# Tuning an antibody Fv against a Pseudoroseicyclus tamaricis substrate-binding protein

How do you grip a surface where carboxylates and amides sit among small nonpolar patches? Covering a polar group strips away its water, so a binder has to supply replacement partners while also fitting the shape. That is the problem at this site of helices and loops on a substrate-binding family protein from Pseudoroseicyclus tamaricis.

Target sequence: MKARYESQIAQLQRVAGPAPRMVSAFHAQNGDLSVWNPYSSFGKVLRDAGFTFPELIESIPEGTSEQLSAERLPELDADVVFVSYRSDRGETPANAHDELEAALPGYCAQLTACQEGRMVLIPREEGWATSYVGLTMLAYAMTTALGTLDFAQRDN

Starting Fv: VH: DVQLVESGGGLVQPGGSRKLSCAASGFTFKSHLMHWVRQAPEMGLEWVAYINPVGNLKYYGDTVKGRFTISRDNPKNTLFLQMTSLRSEDTAMYYCARLGASPDTQIFFIDYWGQGTSVTVSS VL: NIMLTQSPSSLAVSAGERVTMSCKSTQSVLVSQFGKNFLAWYQQKPGQSPKLLIYWASNRYSGVPDRFTGSGSGTDFTLTINSVQPEDLAVYYCHQRKLPHTFGGGTKLEIK

Computed backbone of the complex, before any changes:
């Protein structure tokens, strides 16, 4: 199981390209943002793939998450922003967008990632954060989504 | 009314440094991506840099990368451009520019420009 | 980098005439997430800063007269002025905002 995870991380690295990119990952619901620490769930997958994080995410203690008001969404801006939806509850990518738009109308205007077309809406299911099987599914979803993105031709 | 007022231009020698400022008023400065764009005398427009609202993402044009640094002070509603290792080809009018961030319109393009501040790099 | 080529570089017309100017990019400026083109048109009158005319290739900015029309997609874009007015004397720039941002070389419009 760990070997499959490591293989999937290698694929994610290839799709992400040669330069480190700053990323953030969270779930939006009921006007709040659930933001994961860099060492578990979404954060672990992204860190293992060689991404970096905004300072806000770097400060989240291992094994915890932060609940933020949606008004703080600009602090999560990054080169790529991952937003989850609960596919096991029948949600679709539109649910992630609709939650953000309801909480902060016109949110895209404050996010470089959204404006550049690098906001990624990815599925997750209950329990994916607790096993290599679940983490592999997250890594696969991220790899697939990034493969369709229109990346900037250069980084700073 | 939206206002962007650039300052800090002037005459500078090659290899020198200069810091430009842009004072913003009439809008929520901290909610907008901000740009610097320049125009050499009787020439077209050249994008120089932009910075996101939080200030943690900065992007530069090829001709200034490594020499110029964009920054912002949101409490003071001020945008900056620190220029170093100046060359004669950096001679231009430097414009401060705002990216649209209206919740209802989602324009995502520069919608206001300052009047500019002139920088002349001459030996 | 995406380069923009504008044509013609200059033109002179009489008031009331229809004007068309072109902007071509070396790569598509379409953003798949939005299904829209990252292209804008700016007007710069003599001695003034640029002003936004058209965004998303075809949307008129607030206060822009109906005579200004943007069209095109992908790599080929057009700005049309249906009935040119004396106050339309300016240089017109196209701008694409995929990183790094670039501007076209401009089209200078003169009124006889």
């Amino acid at each position: 199981m760990k070997a499959r995870y490591e293989s999937q991380i290698a694929q994610l690295q290839r799709v992400a390209g040669p330069a480190p990119r700053m990323v953030s990952a969270f779930h939006a619901q009921n006007g709040d943002l659930s933001v994961w620490n860099p060492y578990s769930s979404f954060g672990k997958v992204l860190r293992d793939a060689g991404f970096t994080f905004p300072e806000l995410i770097e400060s989240i203690p291992e094994g915890t998450s932060e609940q933020l008001s949606a008004e703080r969404l600009p602090e999560l801006d990054a080169d790529v922003v991952f937003v989850s939806y609960r596919s096991d509850r029948g949600e679709t990518p539109a649910n992630a967008h609709d939650e953000l738009e309801a909480a902060l109308p016109g949110y895209c205007a404050q996010l470089t990632a959204c404006q550049e077309g690098r906001m990624v809406l990815i599925p997750r299911e209950e329990g994916w954060a607790t096993s290599y099987v679940g983490l592999t599914m997250l890594a696969y979803a991220m790899t697939t989504a990034l493969g369709t993105l229109d990346f900037a031709q250069r980084d700073n | 009314d939206v206002q962007l007022v650039e300052s800090g231009g002037g005459l500078v020698q090659p290899g020198g440094s200069r810091k430009l400022s842009c004072a913003a008023s009439g809008f929520t400065f901290k909610s907008h991506l901000m740009h610097w764009v320049r125009q050499a005398p009787e020439m077209g427009l050249e994008w120089v840099a932009y910075i996101n609202p939080v200030g943690n993402l900065k992007y530069y044009g090829d001709t200034v990368k490594g020499r110029f640094t964009i920054s912002r002070d949101n409490p003071k509603n001020t945008l900056f451009l620190q220029m170093t290792s100046l060359r004669s080809e950096d001679t231009a009018m430097y414009y401060c520019a705002r990216l649209g961030a209206s919740p209802d319109t989602q324009i995502f393009f520069i919608d206001y420009w300052g009047q500019g501040t002139s920088v002349t790099v001459s030996s | 980098n995406i380069m923009l080529t504008q044509s013609p570089s200059s033109l002179a017309v009489s008031a009331g005439e229809r004007v068309t100017m072109s902007c071509k990019s070396t790569q598509s400026v379409l953003v798949s997430q939005f299904g829209k083109n990252f292209l804008a048109w700016y007007q710069q009158k003599p001695g003034q800063s640029p002003k936004l005319l058209i965004y998303w290739a075809s949307n008129r900015y607030s206060g822009v007269p109906d005579r200004f029309t943007g069209s095109g997609s992908g790599t080929d874009f057009t700005l049309t002025i249906n009935s040119v007015q004396p106050e339309d004397l300016a240089v017109y720039y196209c701008h694409q905002r995929k990183l790094p941002h670039t501007f076209g070389g401009g089209t200078k419009l003169e009124i006889k």

None of these binders has been made or assayed, so structures and binding effects alike are predictions. H: and L: mark the antibody's heavy and light chains, and unprefixed residues belong to the target. Numbering is sequential along each chain. Each round modifies the running best, initially the starting Fv.

## Round 1: H:N52D/L:Q33L

H:N52 in CDR-H2 hydrogen-bonds to D77, and L:Q33 in CDR-L1 rests against G117. Predicted affinity falls sharply, and no reliable bound pose emerges. Placing a carboxylate beside D77 plausibly causes repulsion, though the two changes cannot be separated.

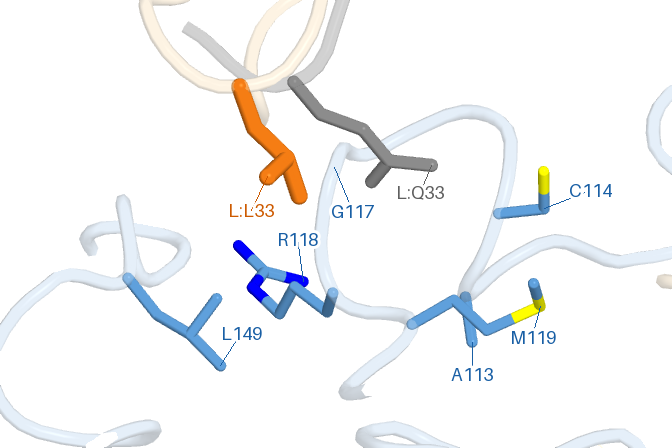
L:Q33L laid onto the earlier pose near C114, G117 and R118, with the old side chain gray, the new one orange and target residues blue. Each close-up shows one of several predicted models, with close polar atoms joined by dashes; the description keeps to bonds found in a majority of the models.

## Round 2: L:S32T

L:S32 in CDR-L1 makes no consistent target contact. With threonine, predicted affinity holds level, and serine stays. The new side chain also finds no partner, and a hydrogen bond from L:R97 to Q115 disappears at no evident cost.

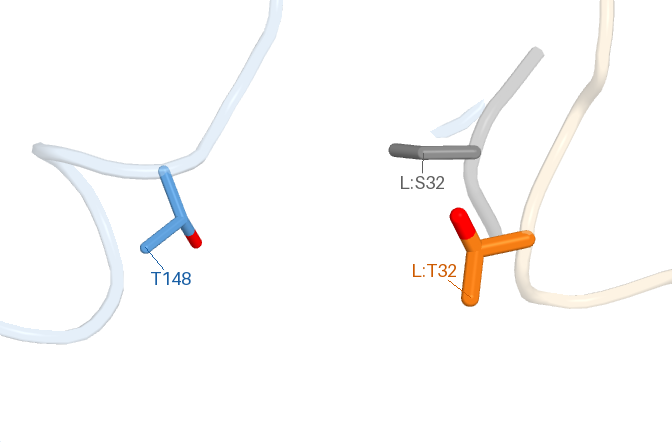
L:S32T, shown with target T148.

## Round 3: L:Q27L

L:Q27, also in CDR-L1, has no regular partner on the target. Predicted affinity is essentially unchanged, so the running best stands. Leucine fails to engage too, suggesting a position outside the working interface.

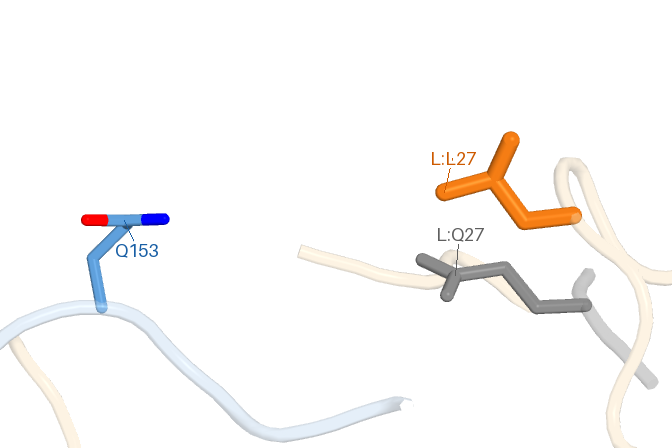
L:Q27L, shown with target Q153.

## Round 4: H:N52D/L:R97S

H:N52 bonds to D77, while L:R97 in CDR-L3 hydrogen-bonds to Q115 and forms a salt bridge with E116. The pair brings a large fall in predicted affinity, leaving no trustworthy pose. Both changes make the binder more negative opposite acidic residues, so either could be responsible.

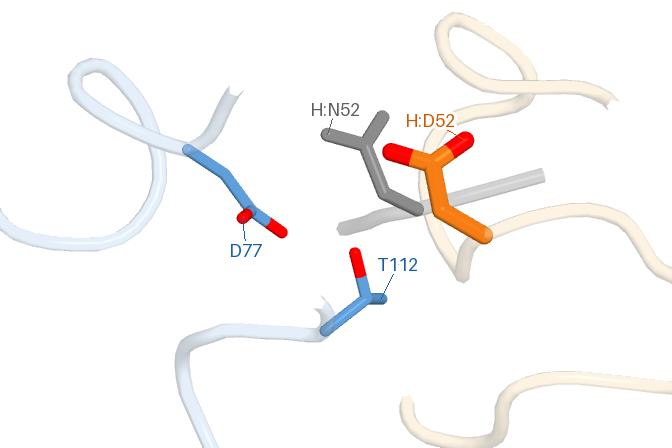
H:N52D with target D77 and T112.

## Round 5: L:F34S

The ring of L:F34 in CDR-L1 lies against C108, C114 and Q115. Predicted affinity falls steeply with serine. The complex can no longer be modelled with confidence, probably because a small polar group cannot replace that broad nonpolar contact.

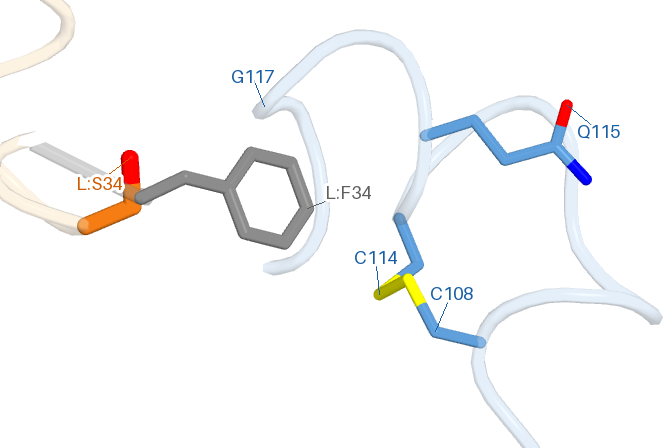
L:F34S with target C108, C114 and Q115.

## Round 6: H:Y59W

H:Y59 in CDR-H2 hydrogen-bonds to D79 and leans on T112. Here predicted affinity falls. Tryptophan keeps T112 and reaches R154, but the D79 bond goes, and H:L57 leaves M22. New contacts near the target's C-terminus apparently cannot make up for the tyrosine hydroxyl.

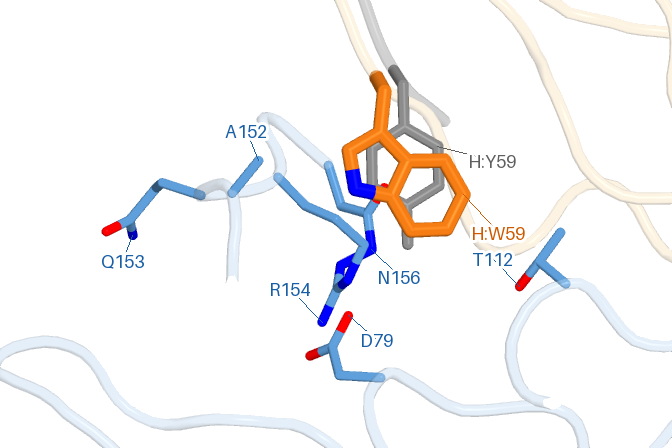
H:Y59W with target D79, T112 and R154.

## Round 7: H:K58H

H:K58 sits in CDR-H2 without a persistent contact. Histidine leaves predicted affinity about where it is and is not kept. It gains no partner, so this side chain seems to matter little, although H:P103 now meets G106.

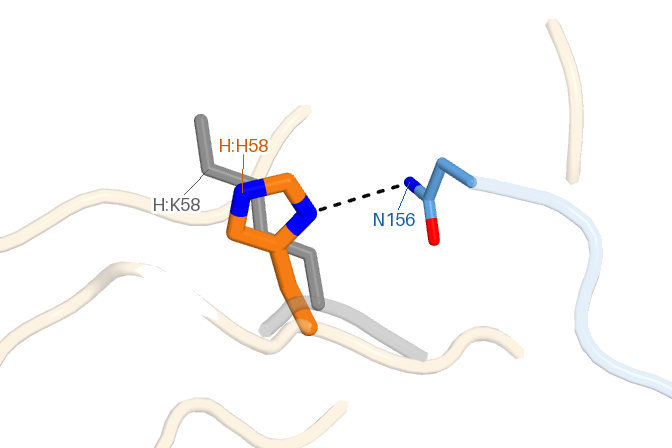
H:K58H with target N156.

## Round 8: H:N56I/L:F38G

H:N56 in CDR-H2 grazes M22, P54 and D77, and L:F38 in CDR-L1 brushes Q115 and E116. Predicted affinity falls heavily, with no dependable pose. Such light contacts do not explain the loss. Glycine may remove support for neighboring loops, or isoleucine may sit poorly beside D77.

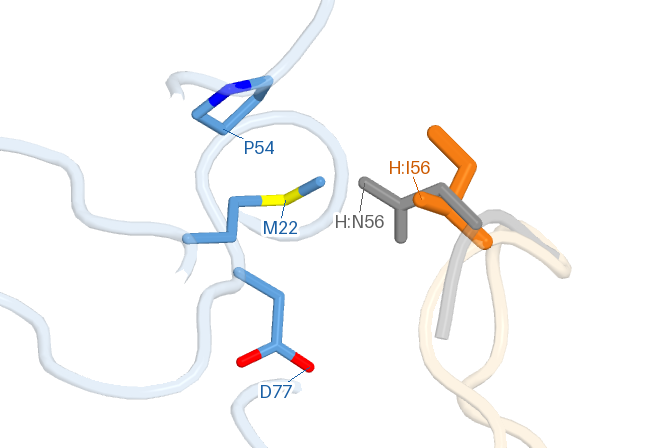
H:N56I with target M22, P54 and D77.

## Round 9: L:S32R

L:S32, which lacks a stable contact, now becomes long and positively charged. Predicted affinity shows no real change, and serine stays. Arginine finds no partner, and L:Q33 slips off G117. Extra charge seems to offer little without an acid to pair with.

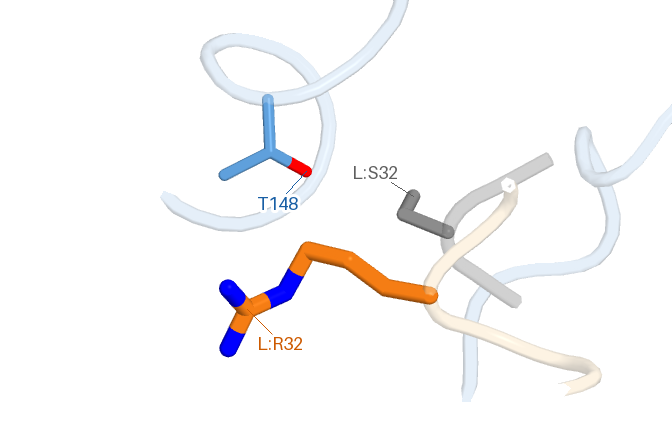
L:S32R with target T148.

## Round 10: H:Y50L/H:L57K

In CDR-H2, H:Y50 touches T112 and hydrogen-bonds to E116, while H:L57 covers M22, D77, A78 and T112. A steep fall in predicted affinity follows, and the binding pose becomes uncertain. Leucine cannot supply the E116 bond, and lysine may be costly to bury, but neither effect is isolated.

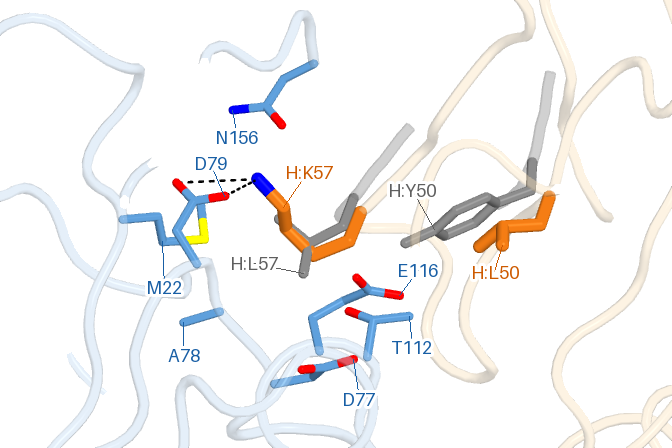
H:Y50L/H:L57K with target M22, D77, A78, T112 and E116.

## Round 11: H:F108Y

H:F108 in CDR-H3 sits against C108, A109 and Q115. Adding a hydroxyl makes predicted affinity rise, and this becomes the running best.

Tyrosine keeps C108 and A109, while H:A101 gains A109 and H:P103 gains Q110. L:R97 loses its Q115 bond, and L:L99 leaves E116. The benefit may come from CDR-H3 settling more closely along this helical stretch.

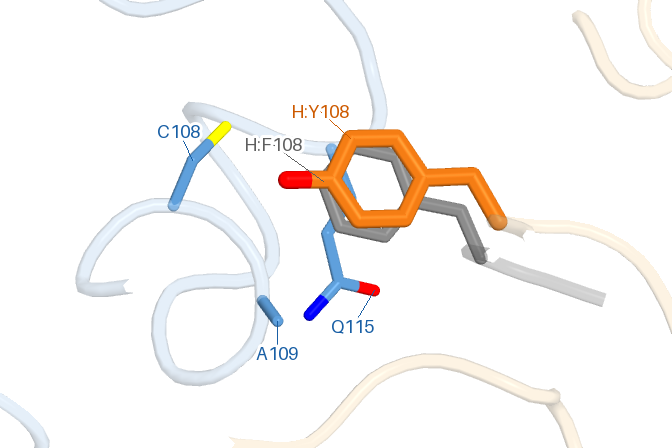
H:F108Y with target C108, A109 and Q115.

## Round 12: L:F34Y

The same hydroxyl is added to L:F34, which currently contacts C108 and Q115. Predicted affinity falls far below the running best. Tyrosine hydrogen-bonds to the C114 backbone but gives up the ring's packing. Taken with the serine result, this suggests that the spot needs a snug nonpolar contact.

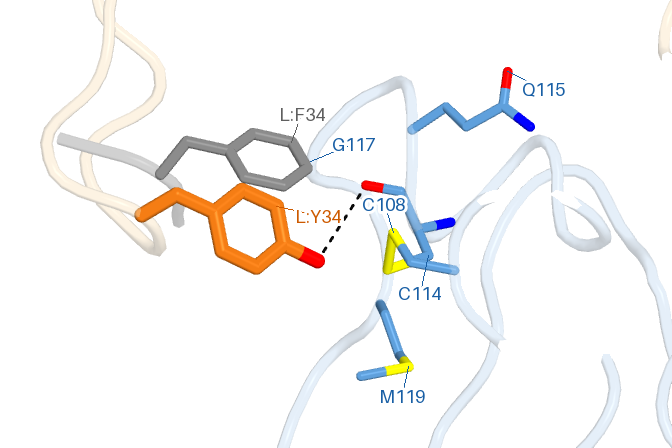
L:F34Y with target C108, C114 and Q115.

## Round 13: H:L33F

H:L33 in CDR-H1 touches only T112. Predicted affinity rises with phenylalanine, and the change is carried forward.

The ring spans Q110, L111, T112 and Q115, probably filling space that leucine leaves open. H:Y59 against T112, L:L99 against E116 and the L:R97 bond to Q115 all return, while L:F38 loses E116.

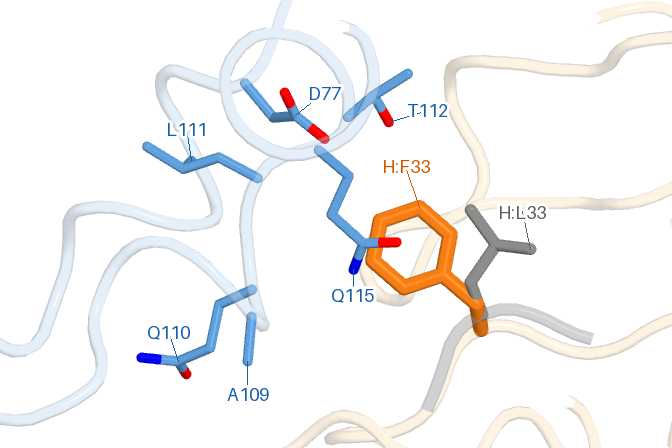
H:L33F with target Q110, L111, T112 and Q115.

## Round 14: H:L57Q/L:F38Y

H:L57 lies over M22, D77, A78 and T112, and L:F38 only skims Q115. Together the changes give a rise in predicted affinity, and both join the running best.

H:Q57 contacts A78, D79 and T112 and hydrogen-bonds to N156, while L:Y38 bonds to the Q115 backbone. Elsewhere H:Y59 gains a bond to R118, H:P53 meets Q110 and H:N56 meets M22, though H:V54 leaves P74 and L:F34 leaves Q115. Neutral hydrogen-bonding groups seem to suit these polar surroundings, but neither change can take sole credit.

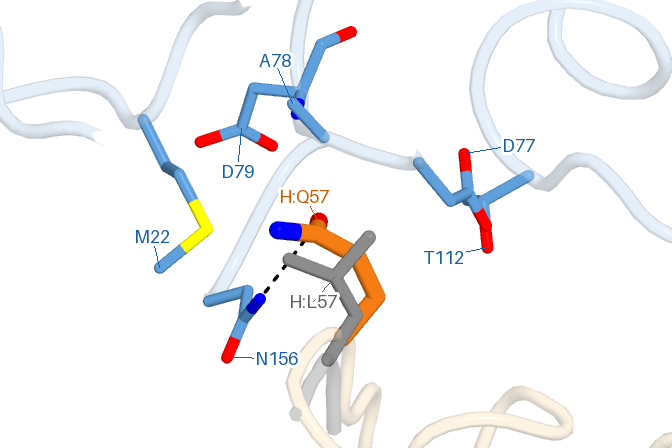
H:L57Q with target A78, D79, T112 and N156.

## Round 15: L:R97N

L:R97 holds Q115 by a hydrogen bond and E116 by a salt bridge. With asparagine, predicted affinity falls sharply. The shorter, neutral side chain hardly reaches E116, and heavy-chain contacts with Q110 and Q115 also drop away. Losing the charge pair is the likely cause.

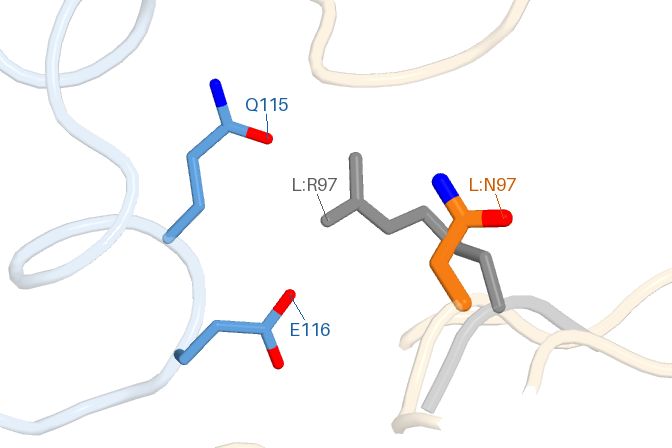
L:R97N with target Q115 and E116.

## Round 16: H:Q57K/L:L99R

H:Q57 contacts A78, D79 and T112 and bonds to N156, while L:L99 in CDR-L3 rests on E116 and Q153. The result is a large fall in predicted affinity.

Salt bridges do form, from H:K57 to D79 and from L:R99 to D150. However, position 57 loses its N156 bond, and contacts with M22, C108, Q110 and T112 are lost. The new charge pairs probably cannot repay the disturbed fit, whichever change causes it.

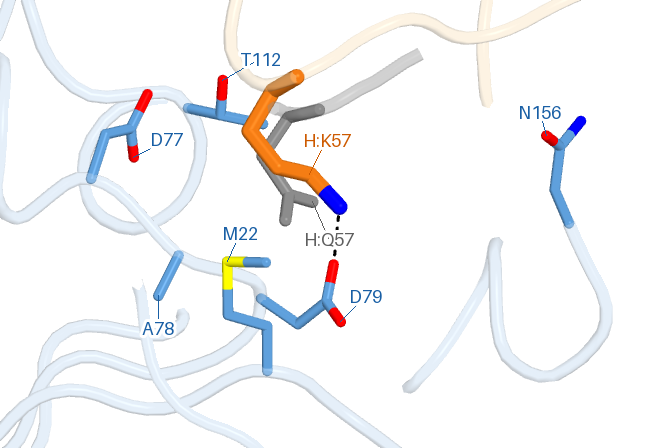
H:Q57K with target A78, D79 and N156.

## Round 17: L:R97A

L:R97, the partner of Q115 and E116, is trimmed to a methyl group. Predicted affinity falls steeply. Alanine makes no lasting contact, H:P53 leaves Q110, and H:Y108 loses a bond to the A109 backbone. Since rounds 2 and 11 tolerate losing the Q115 bond, the E116 salt bridge looks like arginine's main contribution.

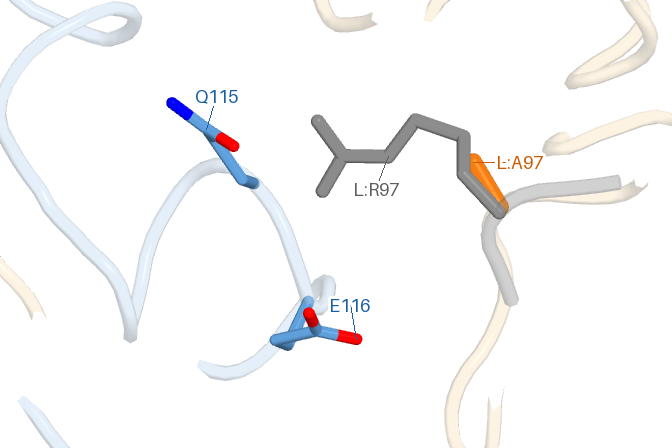
L:R97A with target Q115 and E116.

## The resulting design: H:L33F/H:L57Q/H:F108Y/L:F38Y

The overall best is the design from round 14. Its predicted affinity is far above that of the starting Fv, and its interface is modelled with confidence.

Final sequence: VH: DVQLVESGGGLVQPGGSRKLSCAASGFTFKSHFMHWVRQAPEMGLEWVAYINPVGNQKYYGDTVKGRFTISRDNPKNTLFLQMTSLRSEDTAMYYCARLGASPDTQIYFIDYWGQGTSVTVSS VL: NIMLTQSPSSLAVSAGERVTMSCKSTQSVLVSQFGKNYLAWYQQKPGQSPKLLIYWASNRYSGVPDRFTGSGSGTDFTLTINSVQPEDLAVYYCHQRKLPHTFGGGTKLEIK

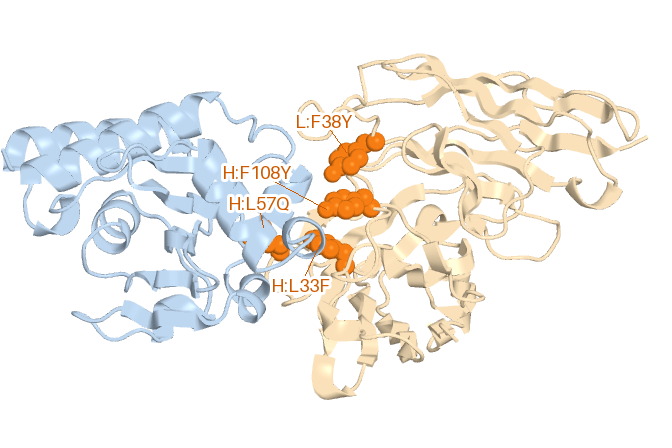
The whole final complex, with the target pale blue, the binder pale orange and side chains that differ from the start as orange spheres.

## What this target wants from a binder

The predictions favor aromatic rings around the largely helical stretch from C108 to E116, each matched to its spot: phenylalanine at H:33 and L:34, and tyrosine at H:108. The same added hydroxyl that helps at H:108 is very costly at L:34.

For the acidic residues, they favor well-placed partners, most clearly arginine at L:97 for E116 and tyrosine at H:59 for D79. H:Y50 bonding to E116 and H:N52 bonding to D77 also look worth keeping, although they are only changed alongside other residues. Glutamine at H:57 and tyrosine at L:38 are favored as a pair, reaching N156 and the Q115 backbone.

The predictions argue against shortening and neutralizing L:R97 or putting a polar group at L:34. Combinations containing aspartate at H:52 or lysine at H:57 also fare badly, as does H:N56I/L:F38G. The changes tried at L:27, L:32 and H:58 make little difference. At this site, a new hydrogen bond or salt bridge does not seem to improve predicted affinity when it comes at the expense of the side chain's close fit.